Target, the anti-sigma F factor antagonist from Clostridia: MLINIDTMQGAVVVRPAGEIDLGVSERLRTSIDTALEQYETGHLIINLKSVSYIDSSGLGVLLGRYKRLAASGGRVSLVAPMPQVKKILELSGLLRIMGEYRSEEEAVAGAV

Starting binder, a miniprotein of 94 residues: SKKEIVKKAVEILEKEKSIEKVKEYLEKNGFKKIEFPGLEELKEEDGIEVFQYYLPDKEDDDDFDKNNSIIIYKDSKGNLYLISPDGKIYKVNN

Modelled complex:
């Protein structure tokens, strides 16, 4: 699995690709946490456009980061989930509490 | 096993149509509820209820990034869903 990390106007942008399952969830979590510490940001953007599958381990990574950031007034934004991933995100409640955007640019604008 | 717990949890949801009985079963089997901000608003605004449970690998582990979570969802129409650790969705009409 490839995980690309970038910054955009004060937000950390994380772009995983492929399947998010137990085999990669620890790496994804660690990569996100390292970036959040390095950039001291309250806004995490997860671009899901290249994610074809997510299980409970991946949902847990997202939720754990949400709980951490929400405690200090931060947020998590989700970008472009495929229909099958969007359904799981909806049923987990994550789509309602994080926010869904069509693009990274819209996610950044929505947070401002 | 987690697979057996999931199978039983689905059976309870289908047969009893009761979120509370599923929650009791999961807690009896060592699952802990995940608490997170924003859930109360879903119930008040939309009539949607979401409960997330995870089975800790370690005694003091508060990371739920393992494939050990079960999610119970009730939509505004009363339909019940269970999401198993592998992301499979079980729907029970109410």
């Amino acid at each position: 699995m490839l995980i690309n990390i970038d910054t955009m106007q004060g937000a950390v942008v994380v772009r995983p690709a492929g399947e998010i399952d137990l085999g990669v969830s620890e790496r994804l979590r660690t990569s996100i946490d390292t970036a959040l510490e390095q950039y001291e940001t309250g806004h995490l953007i997860i671009n899901l456009k290249s994610v074809s599958y997510i299980d409970s381990s991946g949902l847990g990574v997202l939720l754990g980061r949400y709980k951490r950031l929400a405690a200090s007034g931060g947020r998590v934004s989700l970008v472009a989930p495929m229909p099958q991933v969007k359904k799981i995100l909806e049923l987990s409640g994550l789509l309602r509490i994080m926010g869904e955007y069509r693009s990274e640019e819209e996610a950044v604008a929505g947070a401002v | 096993s987690k697979k057996e717990i999931v199978k039983k949890a689905v059976e309870i949801l289908e047969k009893e149509k009761s979120i509370e009985k599923v929650k009791e079963y999961l807690e009896k089997n060592g699952f802990k509820k995940i608490e997170f901000p924003g859930l109360e608003e879903l119930k008040e605004e939309d009539g949607i209820e979401v409960f997330q449970y995870y089975l800790p690998d370690k005694e003091d582990d508060d990371d739920f990034d393992k494939n050990n979570s079960i999610i119970i969802y009730k939509d505004s129409k009363g339909n019940l869903y269970l999401i198993s650790p592998d992301g499979k969705i079980y729907k029970v009409n109410n």

The site on the target is largely helical. One stretch runs from Ser56 through Leu63 to Tyr66, Lys67 and Ala70, and another region supplies Ile88, Leu91, Ser92, Leu94, Arg96 and Ile97. Leu22, Arg29 and Tyr53 also contribute. The binder meets this surface with its strands, several loops and a helix. All structures and binding effects here are computed, and only experiment could confirm them. Each variant is made from the best design so far, called the parent sequence, and compared with it.

The variant with glutamate in place of Asp46 and asparagine in place of Asp65 is predicted to bind far less tightly than the parent sequence. No reliable complex emerges. In the parent, these aspartates form salt bridges with the target's Arg96 and Arg29, respectively. Lengthening one and neutralizing the other may disturb both pairings, but the effects cannot be separated.

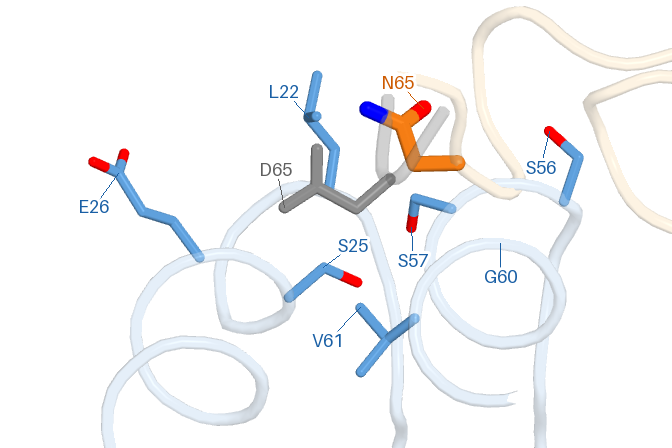
Asparagine in place of Asp65, superposed on the parent's pose near target Leu22, Ser57 and Val61, with the old side chain gray, the new one orange and target residues blue. Dashes in these pictures mark polar contacts in a single prediction; the discussion ignores those that don't recur across predictions.

With threonine in place of Ile34, predicted affinity falls steeply, and the binder has no well-defined position on the target. The isoleucine lies in a loop against target Leu63. Threonine is also branched, but smaller and polar, so it probably makes a poor partner for that leucine.

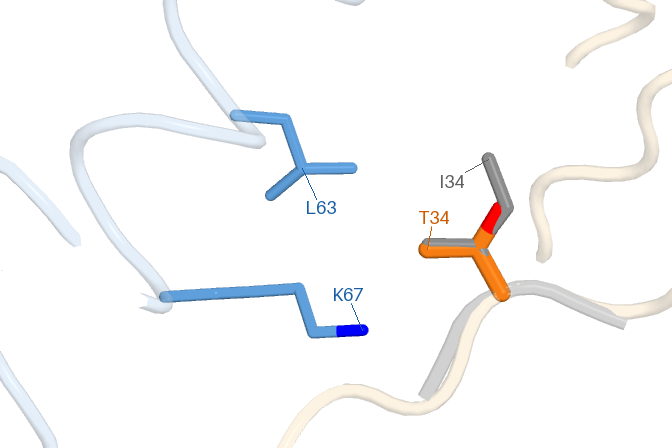
Threonine in place of Ile34, superposed on the parent's pose near target Leu63 and Lys67.

The variant with glutamate in place of Phe36 and lysine in place of Ile48 proves far inferior in modelled binding, with no trustworthy arrangement of the chains. The parent's Phe36 nestles among target Leu63, Tyr66, Lys67 and Ile97, whereas its Ile48 only grazes target Arg96. Putting a charge where the ring sat is the likelier cause, though lysine near an arginine could add repulsion.

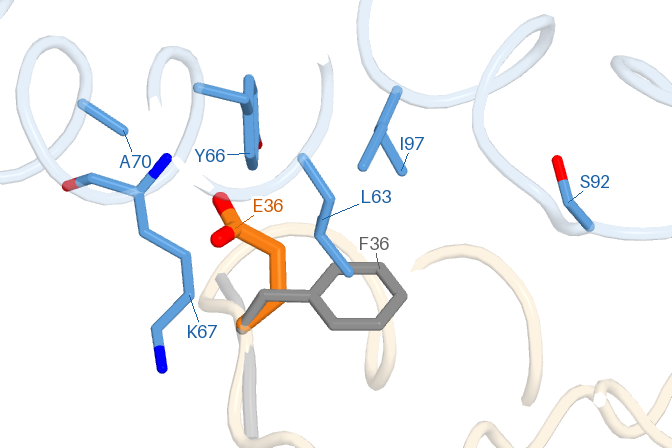
Glutamate in place of Phe36, superposed on the parent's pose near target Leu63, Tyr66, Lys67 and Ile97.

Asparagine in place of Asp65, now with valine in place of Ile89, gives much weaker predicted binding and an uncertain complex. The edits remove the charge that paired with target Arg29 and shorten a strand side chain touching target Leu91. Suspicion falls on the recurring asparagine, but it is never tested alone.

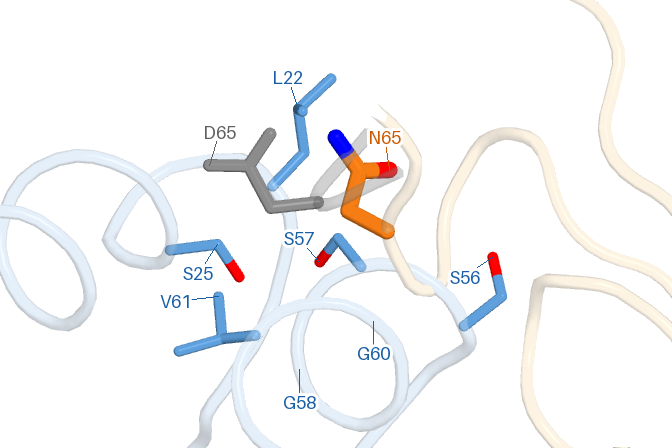
Asparagine in place of Asp65, superposed on the parent's pose near target Leu22, Ser56 and Val61.

With phenylalanine in place of Ser69, computed affinity falls. This loop position keeps its backbone hydrogen bond to target Ser56, and the ring adds contacts with target Ser56, Leu59, Gly60 and Leu63. Other contacts form too, but the binder's Phe36, Pro37 and Phe64 lose touch with target Ile97, Tyr66 and Gly60, respectively. The ring seems to win its place at the expense of existing packing.

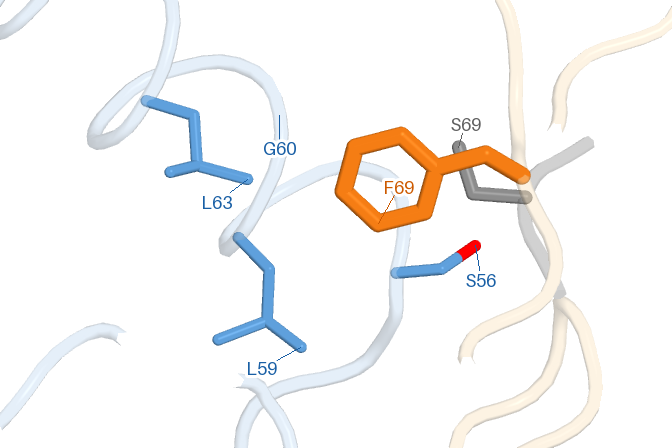
Phenylalanine in place of Ser69, with target Ser56, Leu59, Gly60 and Leu63.

Set against the parent sequence, the variant with aspartate in place of Lys66 is far inferior in predicted binding, and its placement is unreliable. The lysine rests against target Leu22, presumably through its hydrocarbon stem. Aspartate lacks that reach and adds negative charge to an already acidic binder loop, and either could matter.

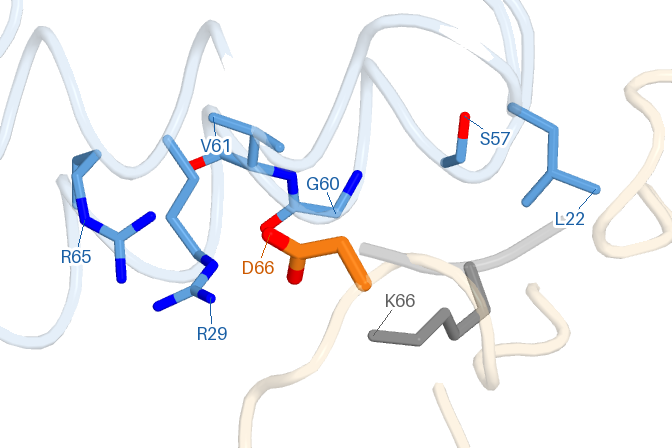
Aspartate in place of Lys66, with target Leu22, Arg29, Val61 and Arg65.

The variant with glutamate in place of Pro37 is expected to bind much less tightly, and yields no dependable complex. The proline sits against target Tyr66 and hydrogen-bonds to it through the backbone. Glutamate could in principle keep that bond, so the loss more likely reflects proline's ring and its restraint on the loop.

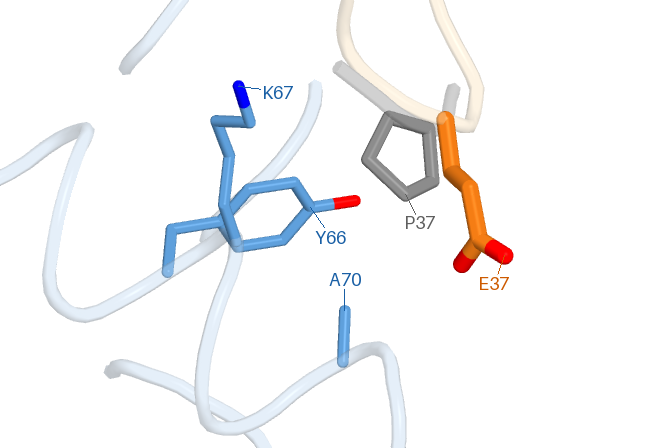
Glutamate in place of Pro37, superposed on the parent's pose near target Tyr66, Lys67 and Ala70.

With glutamine in place of Pro37 and serine in place of Asp63, modelled affinity drops sharply and the docking is again unresolved. The parent's Asp63 only brushes target Arg29 and Arg65. Glutamine is neutral, so the result fits a need for proline beside target Tyr66 rather than a mere objection to charge, although the serine may contribute.

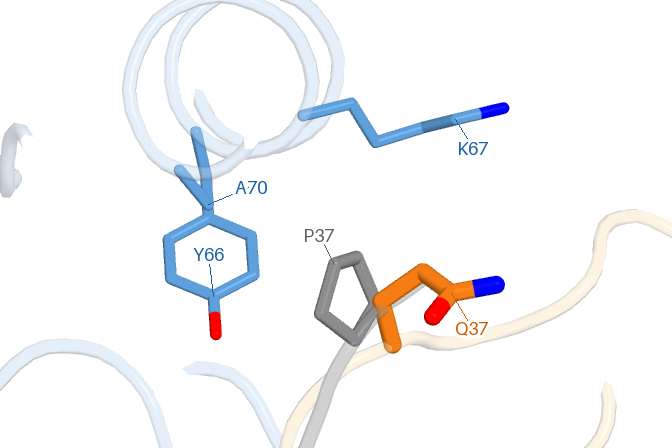
Glutamine in place of Pro37, superposed on the parent's pose near target Tyr66, Lys67 and Ala70.

The variant with glycine in place of Asn68 and asparagine in place of Tyr73 is indistinguishable from the parent sequence in predicted binding. Binder position 68 loses its backbone hydrogen bond to target Ser56. The new Asn73 still touches target Leu91, as tyrosine did, and adds a hydrogen bond to its backbone. Loss and gain may cancel, or both may be minor. The parent sequence remains the starting design.

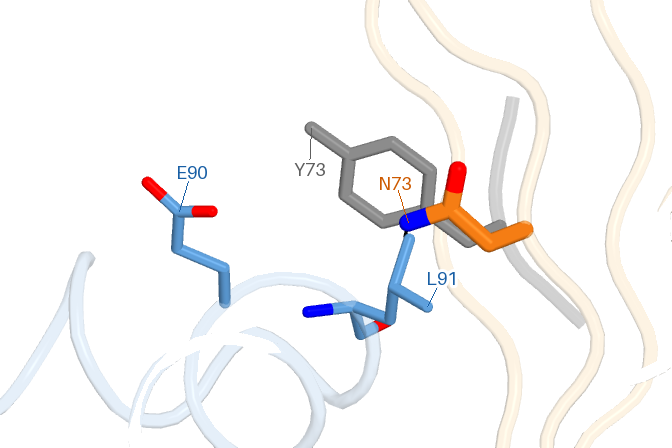
Asparagine in place of Tyr73, with target Glu90 and Leu91.

Arginine in place of Pro85 is predicted to weaken binding greatly, leaving no credible bound structure. The parent's backbone here hydrogen-bonds to target Ser56, including a main-chain to main-chain bond. Proline probably holds the loop in the necessary shape, which a long, flexible arginine may not preserve.

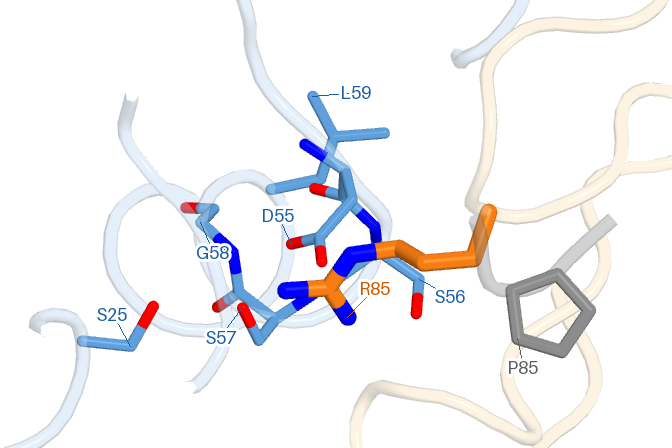
Arginine in place of Pro85, superposed on the parent's pose near target Asp55, Ser56 and Ser57.

With aspartate in place of Asn79, computed affinity stays about where it was. Neither side chain at this strand position makes a lasting contact with the target, which probably explains why the added charge is tolerated. The edit is not kept.

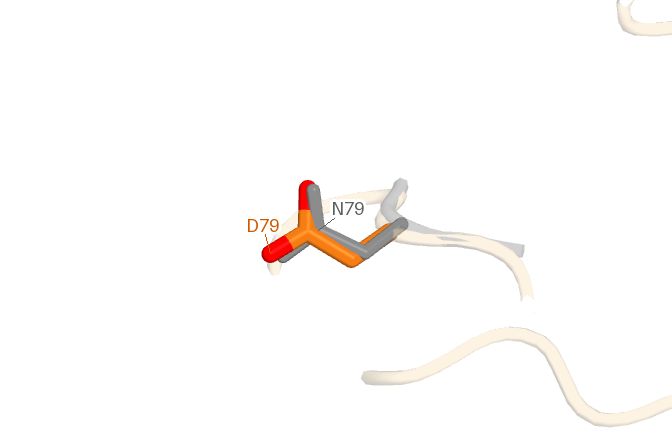
Aspartate in place of Asn79, with no target residue near enough to be drawn.

The variant with tyrosine in place of Gln52 is superior to the parent sequence in predicted binding. Glutamine, on the binder's first strand, hydrogen-bonds to the backbone of target Ser92. Tyrosine keeps such a bond while laying its ring against target Leu63 and Ser92, so the gain plausibly comes from added packing with no polar contact sacrificed. The binder's Pro37, Leu39 and Ile83 also gain contacts, and Leu39 replaces Phe36 against target Ile97. This variant becomes the parent sequence.

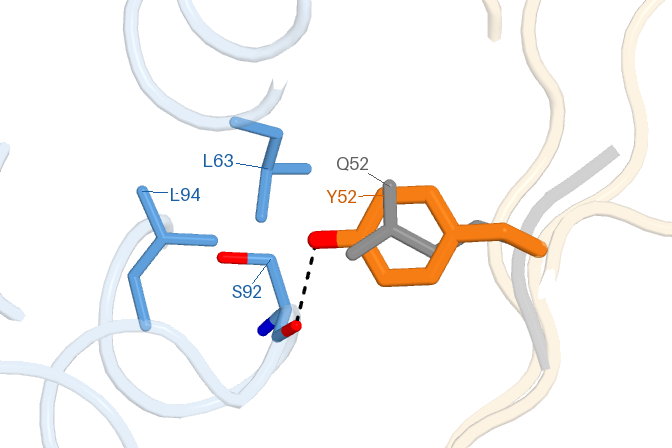
Tyrosine in place of Gln52, with target Leu63, Ser92 and Leu94.

The variant with tryptophan in place of Tyr52 and methionine in place of Tyr73 is predicted to bind more tightly than this new parent. Tryptophan retains the hydrogen bond to the backbone of target Ser92 and both packing partners, and extends to target Leu59 and Leu94. Methionine takes over the contact with target Leu91. Among other shifts, the binder's Phe36 returns to target Ile97, while its Asp65 loses the salt bridge to target Arg29. Fuller coverage of the leucines is an attractive explanation, but neither edit is isolated. Both are carried forward.

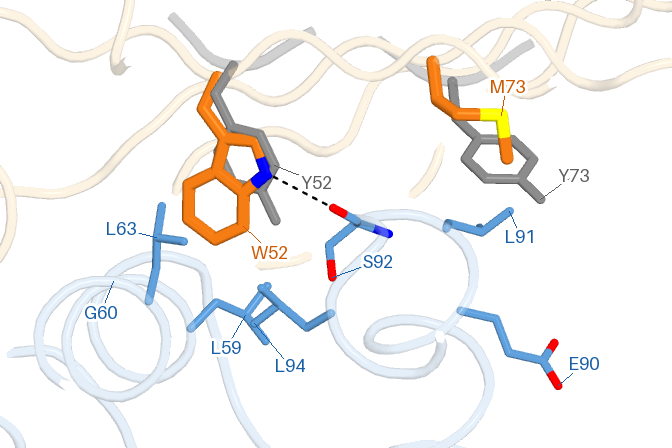
Tryptophan in place of Tyr52 and methionine in place of Tyr73, with target Leu59, Leu63, Leu91, Ser92 and Leu94.

With tyrosine in place of Phe64, modelled affinity is essentially unchanged. The loop ring still covers target Leu63 and Gly64, now reaches Gly60, and exchanges packing against Lys67 for a hydrogen bond. The binder's Asp63 gains a salt bridge to target Arg29, but its Asp65 loses one to target Arg65, and its Ser69 loses the bond to target Ser56. The trades appear to balance, and the parent keeps phenylalanine.

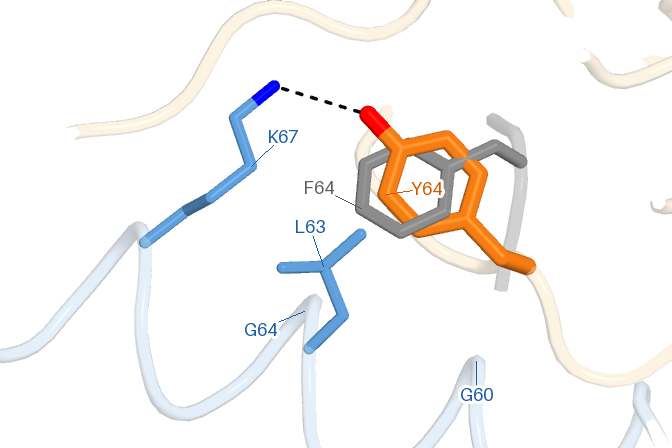
Tyrosine in place of Phe64, with target Gly60, Leu63, Gly64 and Lys67.

The variant with proline in place of Gly87 is far inferior to the parent sequence in computed binding. The glycine lightly touches target Asp55, Ser56 and Ile88, whereas proline makes no persistent contact. The binder's Asp46, Val50 and Ile83 lose packing against target Arg96, Ser92 and Ile88, respectively, though its Ile89 gains the last of these. Such scattered losses suggest that proline distorts the backbone and shifts the binder's seating.

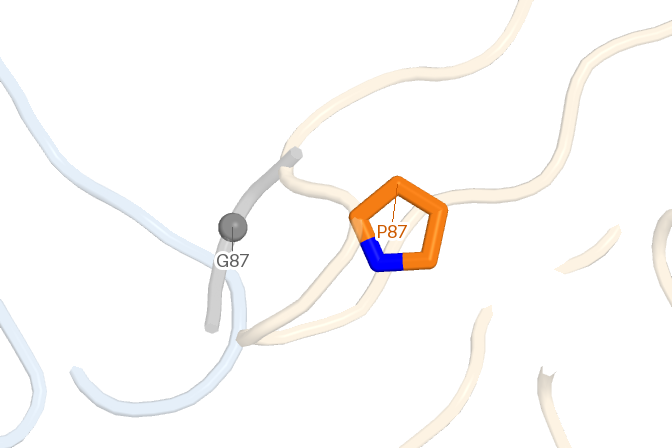
Proline in place of Gly87, with the old binder superposed on the new pose and no target residue near enough to be drawn.

The variant with leucine in place of Phe36 and glycine in place of Asp46 is expected to bind less tightly. Leucine holds target Leu63 but no longer reaches Lys67 or Ile97, and the neighboring binder Pro37 lets go of target Tyr66. Glycine forfeits the salt bridge and packing with target Arg96, and may loosen its own helix. New contacts from the binder's Leu39 apparently do not compensate, and either edit could be responsible.

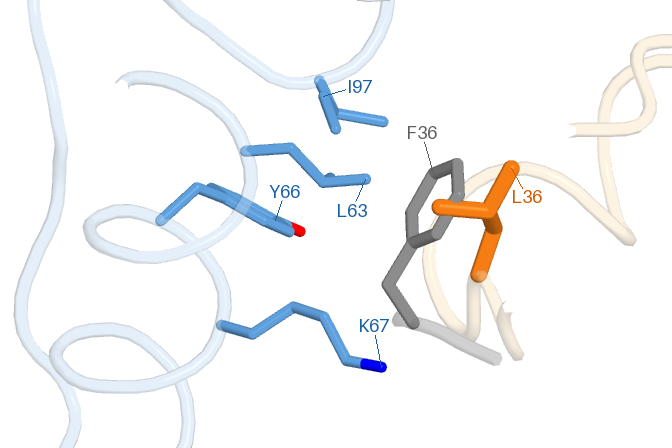
Leucine in place of Phe36, with target Leu63, Tyr66, Lys67 and Ile97.

With histidine in place of Phe64 and arginine in place of Tyr81, predicted affinity falls sharply. The smaller, more polar histidine touches target Gly60 and Leu63 but leaves Gly64 and Lys67. Arginine scarcely meets target Leu91, against which the tyrosine rested. The binder's Glu35 also loses its backbone bond to target Lys67, and its Asp46 loses packing with target Arg96. Thinner nonpolar cover at both edited positions is a plausible cause.

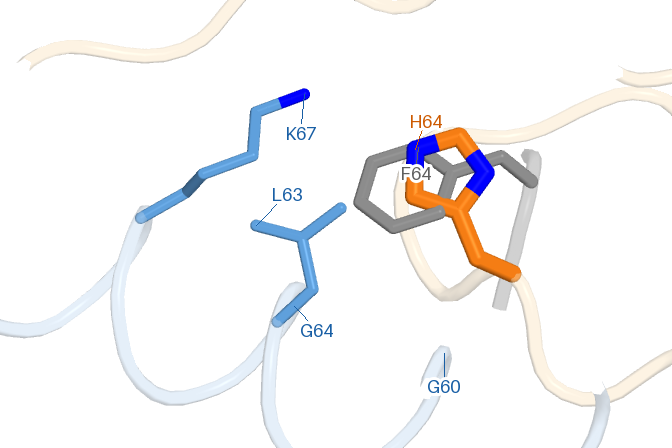
Histidine in place of Phe64, with target Gly60, Leu63, Gly64 and Lys67.

The best design overall carries tryptophan in place of the original Gln52 and methionine in place of Tyr73. Its modelled interface is well defined, and it is predicted to bind far better than the starting design.

Final sequence: SKKEIVKKAVEILEKEKSIEKVKEYLEKNGFKKIEFPGLEELKEEDGIEVFWYYLPDKEDDDDFDKNNSIIIMKDSKGNLYLISPDGKIYKVNN

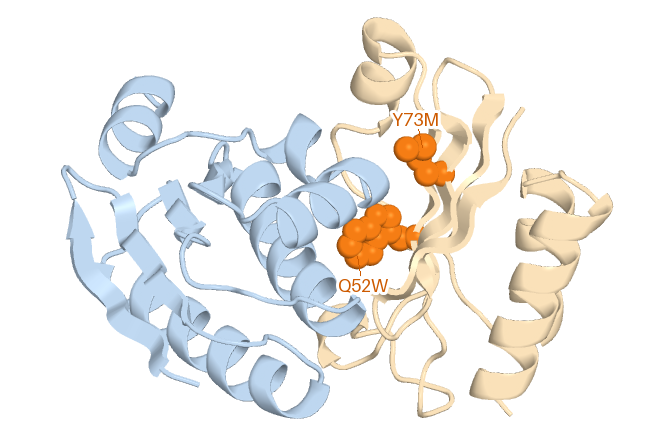
The whole final complex, with the target pale blue, the binder pale orange and the side chains that differ from the start as orange spheres.

For this target, the predictions favor broad nonpolar coverage around Leu63 and Leu91. Binder position 52 does best with a large aromatic residue that can also hydrogen-bond to the backbone of target Ser92. Around target Leu63 and Lys67, the favored binder residues are isoleucine at 34, phenylalanine at 36, and phenylalanine or tyrosine at 64. Target Leu91 is covered by the binder's Met73, Tyr81, Ile83 and Ile89, of which position 73 appears accommodating.

The predictions also favor keeping the binder's Pro37 beside target Tyr66, its Pro85 and small Ser69 beside target Ser56, and its Gly87 and Lys66. Aspartates at binder positions 46 and 65, which pair with target Arg96 and Arg65 in the final design, seem worth retaining, though neither is tested alone. They disfavor polar or charged replacements at binder positions 34 and 36, a bulky ring at 69, and edits that remove the interface prolines or put proline at 87.